Mutating a helical minibinder against a halobacterial output domain

Target, the halobacterial output domain-containing protein of Natronococcus pandeyae: MSPKSKPTAERHQFQFATDTADPTVALAEAIASVTDRDPLDLPPLYETVDTIAFGRLVSSSDDVTISFEVDGLDVLVDGTGKIVVAGQ

Starting binder: MAEEIERLLEKFARAMKRIREENPDDEDAFQRAYRKFAREVREAVENSDPHQLEWVAVKLKLYLDRLDADPELGRELREVLAAIEEAAARRRRQ

Modelled complex:
Amino acid sequence: MSPKSKPTAERHQFQFATDTADPTVALAEAIASVTDRDPLDLPPLYETVDTIAFGRLVSSSDDVTISFEVDGLDVLVDGTGKIVVAGQ
Amino acid sequence: MAEEIERLLEKFARAMKRIREENPDDEDAFQRAYRKFAREVREAVENSDPHQLEWVAVKLKLYLDRLDADPELGRELREVLAAIEEAAARRRRQ
């Protein structure tokens, strides 16, 4: 990691296969990775974002982009299966 | 009720870890833990909130991805997952 990078603005990018993978599983894995936690130990994501609506929207079109905040993290997900998590 | 289904997965995962640590060759112990979990889930799904069903399904998928036990057990757990997902899908159609 470069000493000149902004430590509070670090971005983490993940990719999942939209036709075979569960978007909420991918989201959980991304959040757990950024927060250095076991994904099985995460609290229920539905308490902070409507994960049923989230999964439905991501699966509906390649062109959709959804952004929200979870546990102080800024999350962006698009219909192509890209997940970007930023914040600490 | 919703807390019960999420806790059933936690209880199952702890039981599997305990068997792996204490008696990893005891196939009957693994099967008993699976059968108990499968029975308890089937009793709970009809009264569980759809968001909780989805979350338990997500956690079960995560557990299955790291499962290093008998391939037959993995197949059986996928049947439990399918039951949870079908129950969740029925609730969304309503």
């Amino acid at each position: 990691m470069s000493p000149k990078s902004k430590p509070t603005a670090e971005r983490h990018q993940f990719q999942f296969a939209t036709d075979t993978a569960d978007p909420t599983v991918a989201l959980a894995e991304a959040i757990a990775s950024v927060t250095d936690r076991d994904p099985l130990d995460l609290p229920p994501l539905y308490e902070t974002v409507d994960t049923i609506a989230f999964g439905r929207l991501v699966s509906s079109s390649d062109d959709v982009t959804i952004s929200f905040e979870v546990d102080g993290l800024d999350v962006l997900v698009d219909g192509t299966g890209k997940i970007v998590v930023a914040g600490q | 009720m919703a807390e019960e289904i999420e806790r059933l997965l936690e209880k199952f995962a702890r039981a599997m870890k305990r068997i792996r640590e204490e008696n990893p060759d005891d196939e009957d112990a693994f099967q008993r833990a699976y059968r108990k979990f499968a029975r308890e889930v089937r009793e709970a799904v009809e009264n569980s909130d759809p968001h909780q069903l989805e979350w338990v399904a997500v956690k079960l998928k995560l557990y299955l991805d790291r499962l290093d036990a008998d391939p037959e057990l993995g197949r059986e757990l996928r049947e439990v997952l399918a039951a949870i997902e079908e129950a969740a899908a029925r609730r969304r159609r309503q």

The site on the target combines nonpolar residues (V25, A28, P39, L40, L42 to Y46, I52) with polar and charged ones (D22, T24, E29, D38, D41, D50, T51, R56). The binder meets it mainly through helix 3. All structures and binding outcomes here are predictions, with no measured affinities behind them. Each variant is compared with the parent sequence, the best design up to that point.

The first variant is W55→V + V58→Y, both in helix 3. Binder W55 lies against target A28 and the stretch from L42 to Y46, while V58 touches target T24 and V25. The modelled interaction gets much weaker, and no reliable bound arrangement emerges. Valine probably cannot cover the tryptophan's surface, and tyrosine may crowd position 58, but the two effects cannot be separated.

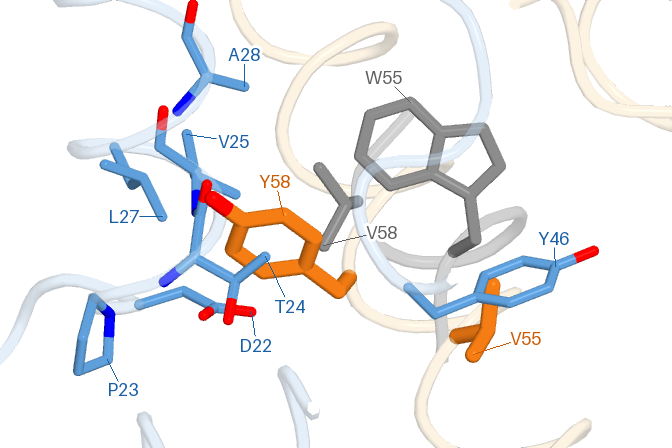
W55→V + V58→Y laid onto the parent's pose near target T24, V25, A28 and Y46, with old side chains gray, new ones orange and target residues blue. Here and below, any dashes link polar atoms that lie close in one sampled model; a bond that most other predictions lack is treated as absent in the text.

Binder D65, also in helix 3, sits near the like charge of target E29. D65→L is predicted to weaken binding. The leucine only grazes target V25 and E29, and the hydrogen bond from binder E6 to target Y46 disappears. Removing the repulsion apparently brings little useful packing in return.

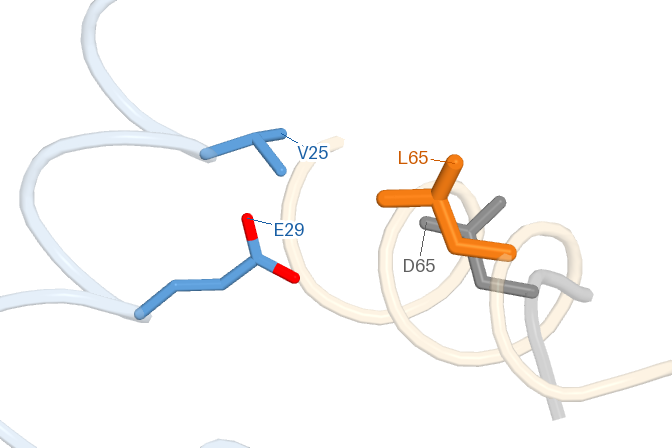
D65→L beside target V25 and E29.

Y63→L changes a helix 3 residue that rests on target L40. The modelled interaction gets weaker. Leucine still reaches L40, though binder E6 again loses its bond to target Y46. The tyrosine may offer a shape or support that leucine lacks.

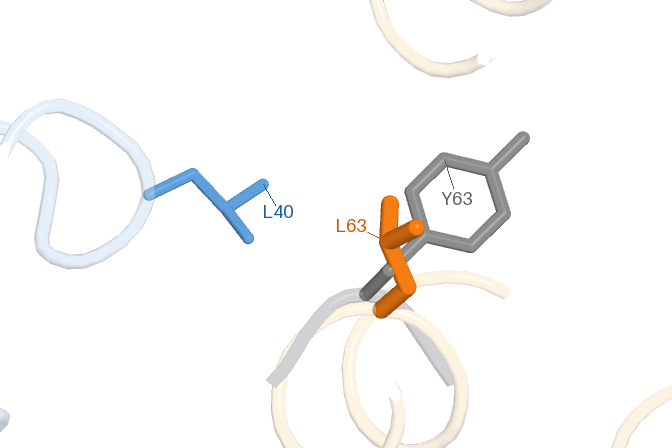
Y63→L beside target L40.

D65→K reverses the binder charge facing target E29. Binding is predicted to weaken, even though the lysine forms a salt bridge with E29. The contacts do not explain this result, and neither replacement improves on the seemingly awkward aspartate.

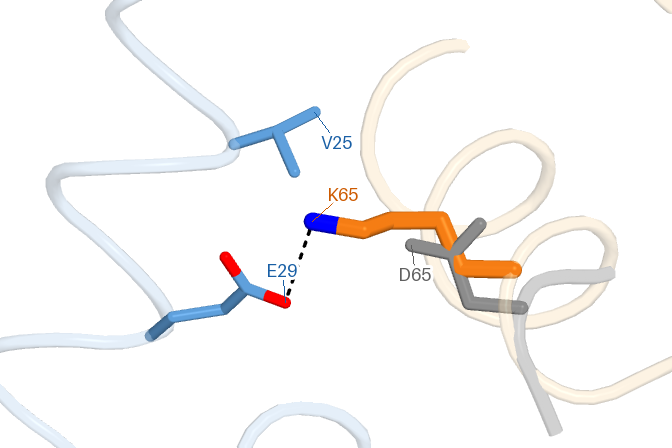
D65→K near target V25 and E29.

Next comes E54→D + K61→L in helix 3. Binder E54 hydrogen-bonds to target T24, T51 and the I52 backbone, and packs against T51 and I52. K61 pairs with target D22 and touches V25. Here the modelled interaction gets far weaker. D54 hardly reaches I52, L61 keeps only the V25 contact, and binder H51 loses its hydrogen bond to target D50. Aspartate is probably too short for the glutamate's partners, and leucine cannot form a salt bridge; either loss could matter.

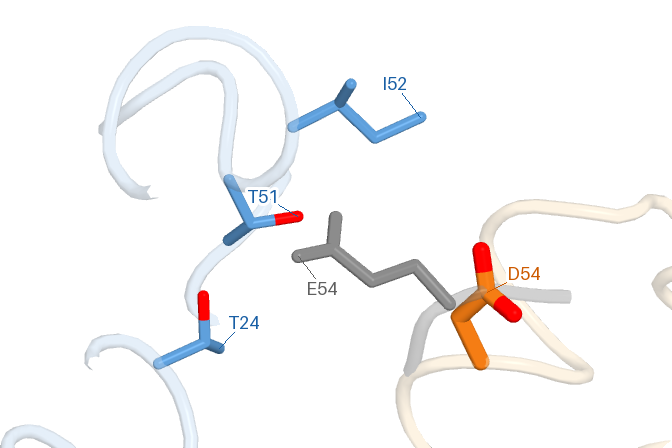
E54→D near target T24, T51 and I52.

In Q52→L + R66→M, the original helix 3 glutamine leans on target Y46, while the arginine forms a salt bridge with target D38 and touches L40. The pair is predicted to weaken binding greatly. L52 stays on Y46, but M66 moves to target P39, without the salt bridge. Binder E54 also loses its hydrogen bonds to target T24 and the I52 backbone, suggesting a disturbance that spreads along the helix.

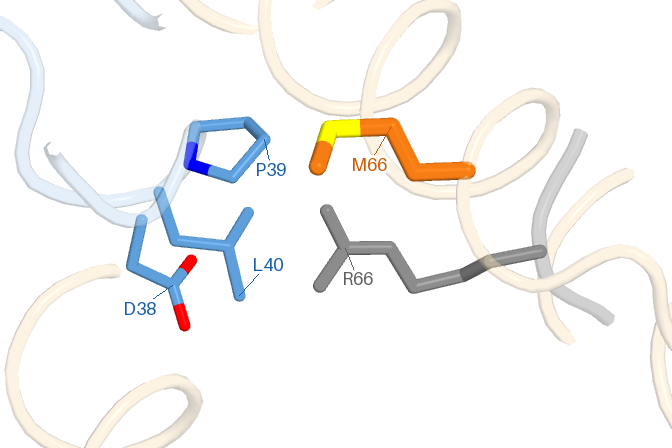
R66→M near target D38, P39 and L40.

V58→I adds one carbon to the binder side chain resting on target T24 and V25. The modelled interaction gets weaker. Isoleucine keeps both contacts, and binder L9 and A13 now reach target L40, but binder H51 lets go of target D50 and I52, and E54 loses its bond to T24. Extra bulk may tilt the binder away from these partners.

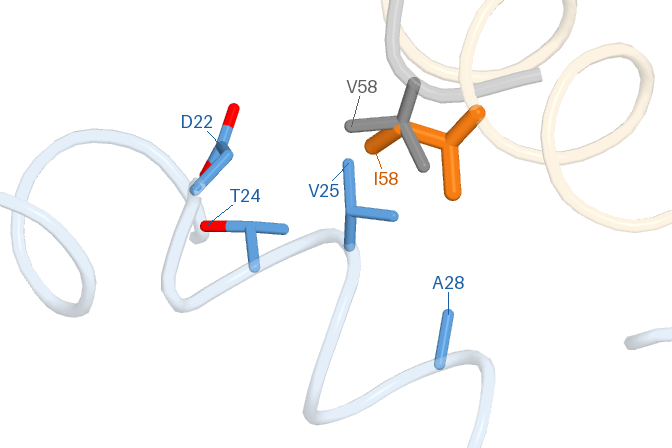
V58→I among target D22, T24, V25 and A28.

V58→I + Y63→F combines that mutation over target T24 and V25 with removal of the hydroxyl from the binder ring on target L40. Predicted binding weakens sharply, leaving no dependable placement. Since the drop exceeds that of V58→I alone, the hydroxyl may matter, at least in this background.

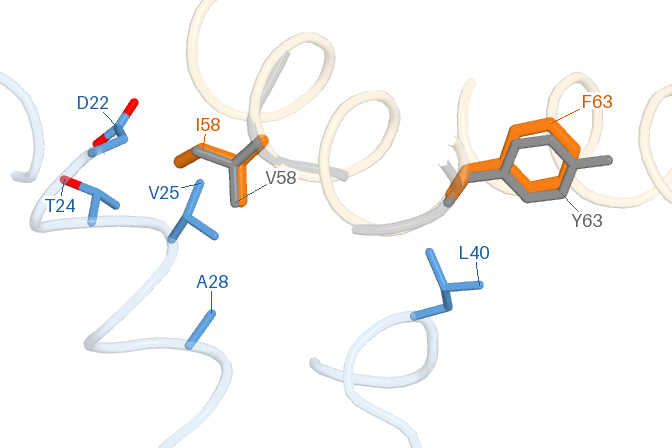
V58→I + Y63→F with target T24, V25, A28 and L40.

A88→L + R92→L alters helix 4. Binder A88 has no consistent target contact, while R92 touches target I52 and lies near the positive R56. The modelled interaction gets stronger. L92 keeps the I52 contact, L88 brushes the same residue, and binder H51 gains packing against target D50, although K59 loses its bond to the target's L42 backbone. Relieving repulsion while keeping a nonpolar surface on I52 is a plausible cause, but neither mutation is tested alone. Both enter the parent sequence.

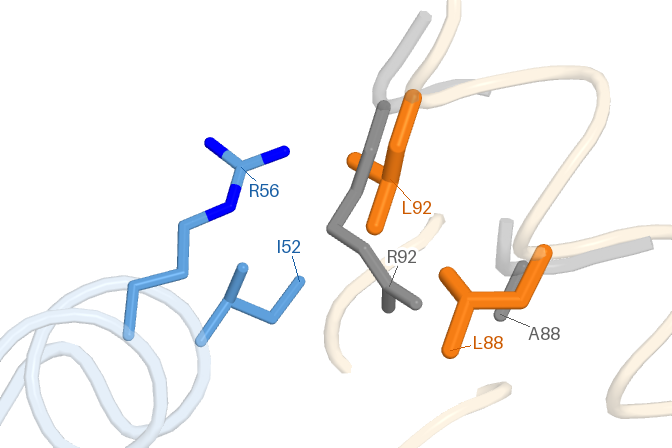
A88→L + R92→L near target I52 and R56.

In this parent, binder L62 of helix 3 nestles among target V25, E29, P39 and L40. L62→Q is predicted to weaken binding severely, and the complex has no trustworthy pose. A polar amide probably suits this largely nonpolar spot poorly.

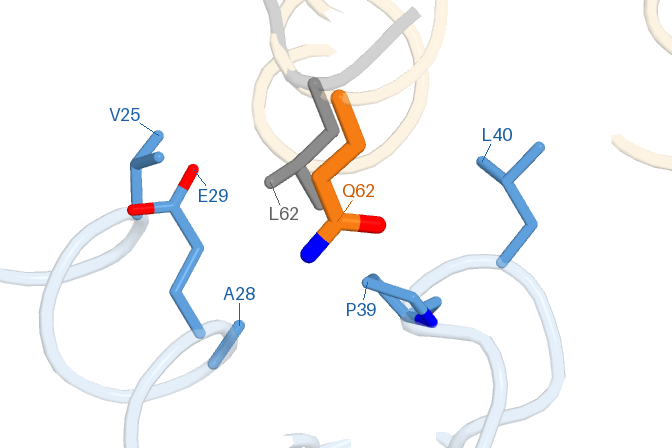
L62→Q among target V25, A28, E29, P39 and L40.

Binder P50, near the start of helix 3, only skims target I52. With P50→F, the modelled interaction gets much weaker. The ring does pack against I52, but binder E6 loses its bond to target Y46 and H51 its packing against target D50. Proline may help shape the start of the helix, or the ring may displace its neighbours.

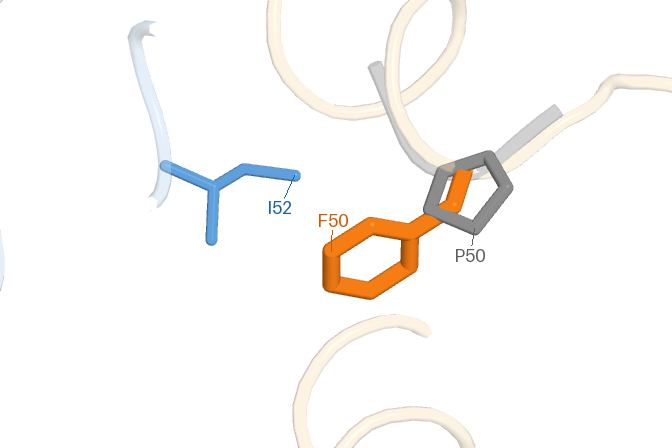
P50→F beside target I52.

K59→P replaces a helix 3 lysine that lies against target L40 and hydrogen-bonds to its backbone. A large weakening of binding is predicted, with no credible docked structure. Proline cannot donate that bond, and in mid-helix it probably distorts the binder's main binding surface.

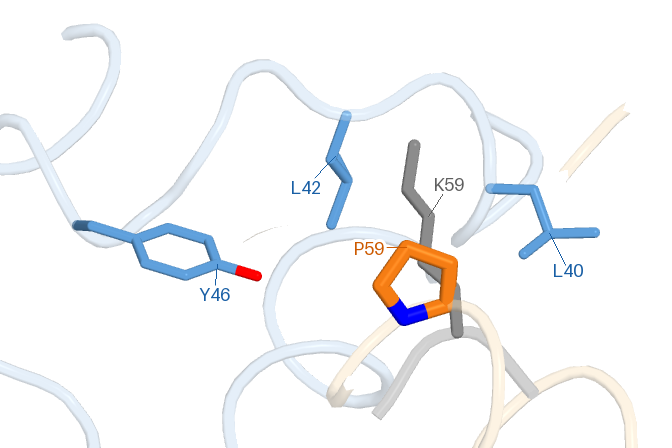
K59→P near target L40, L42 and Y46.

E54→Q + L88→E spans helices 3 and 4. Binder E54 bonds to target T24, T51 and the I52 backbone, close to the like charge of D22, while L88 lightly touches I52. The modelled interaction gets weaker. Q54 keeps the T24 and T51 bonds but trades the backbone of I52 for that of T51, and E88 still grazes I52. The altered bonding or the new charge beside a nonpolar residue could be responsible.

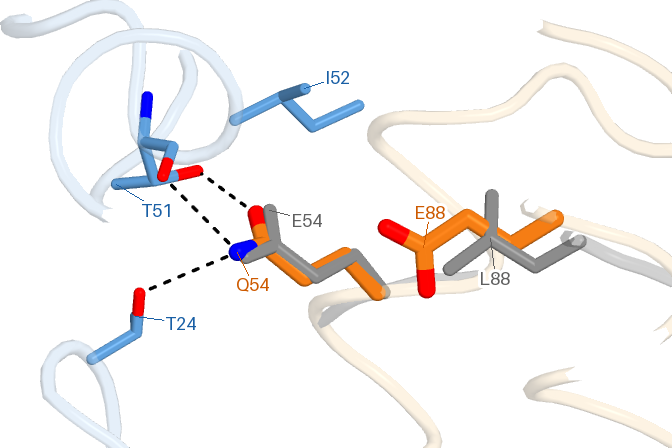
E54→Q + L88→E near target T24, T51 and I52.

L62→M puts an unbranched side chain where the binder's leucine meets target V25, E29, P39 and L40. This is predicted to weaken binding. Methionine touches A28, E29 and P39 but misses V25 and L40. Taken with the glutamine result, this suggests that leucine's branched shape matters as well as its hydrophobicity.

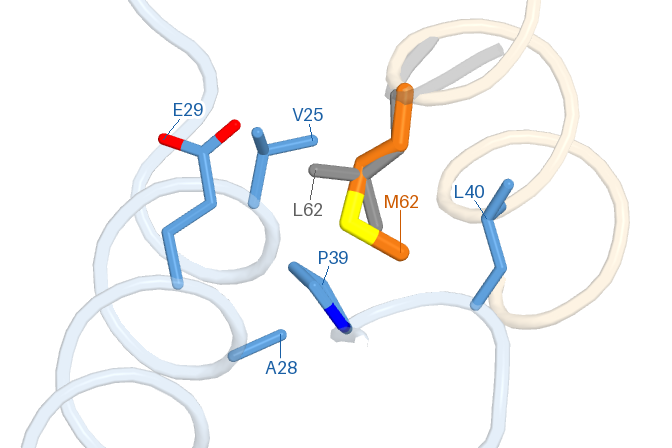
L62→M among target V25, A28, E29, P39 and L40.

R66→V shortens the binder residue that pairs with target D38 and touches L40. The modelled interaction gets weaker. Valine makes no lasting target contact, and binder L62 also loses L40, although W55 regains target A28 and K59 the L42 backbone. As with methionine, arginine's combination of reach and charge is probably missed.

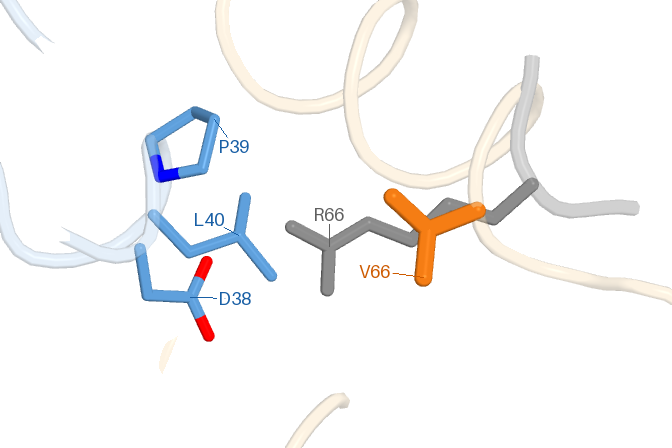
R66→V near target D38, P39 and L40.

Binder A13, in helix 1, has no regular contact with the target. A13→R is predicted to strengthen binding. The arginine lies along target L40 and forms a salt bridge with D41, so its long stem and charged tip both appear to find suitable partners. It joins the parent sequence.

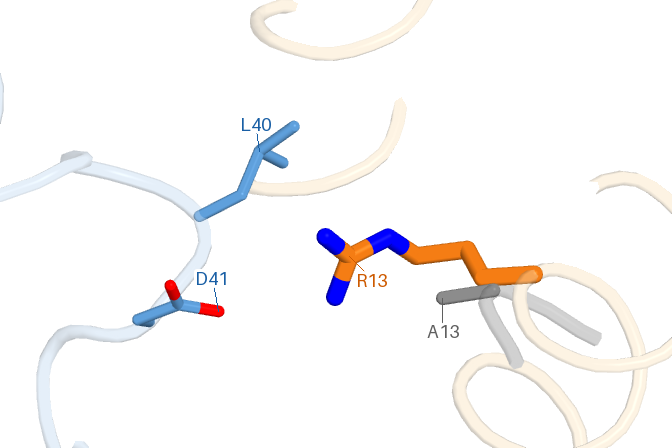
A13→R beside target L40 and D41.

The best design overall carries A13→R + A88→L + R92→L. Its interface is confidently modelled, and its predicted binding is much stronger than that of the starting binder.

Final binder: MAEEIERLLEKFRRAMKRIREENPDDEDAFQRAYRKFAREVREAVENSDPHQLEWVAVKLKLYLDRLDADPELGRELREVLAAIEEALARRLRQ

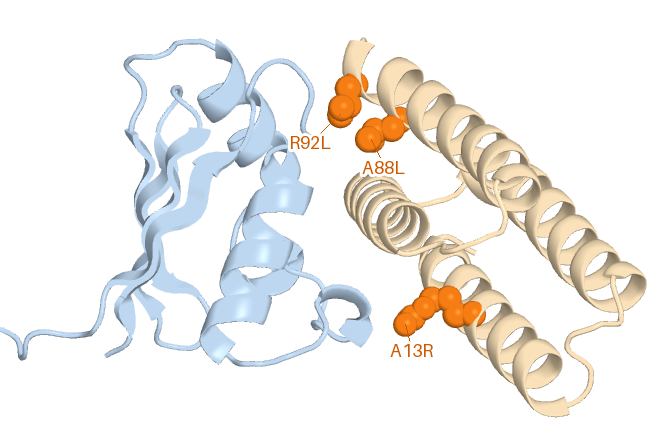
The whole final complex, with the target pale blue, the binder pale orange and the mutated side chains shown as orange spheres.

The predictions favor keeping the binder's helix 3 intact: W55 across target L42 to Y46, a small V58 on T24 and V25, a branched L62 between V25 and P39, and Y63 on L40. Around these, they favor long polar side chains, with E54 reaching target T24 and T51, K59 the L40 backbone, K61 reaching D22 and R66 reaching D38. The evidence for W55, E54 and K61 comes only from paired mutations.

The predicted gains lie on the flanking helices, with arginine at binder position 13 facing target D41 and leucines at 88 and 92 near target I52. The models argue against extra bulk at 58, glutamine or methionine at 62, proline at 59, phenylalanine at 50 and loss of the arginine at 66. They also favor leaving D65 alone, since even a new salt bridge there does not improve predicted binding.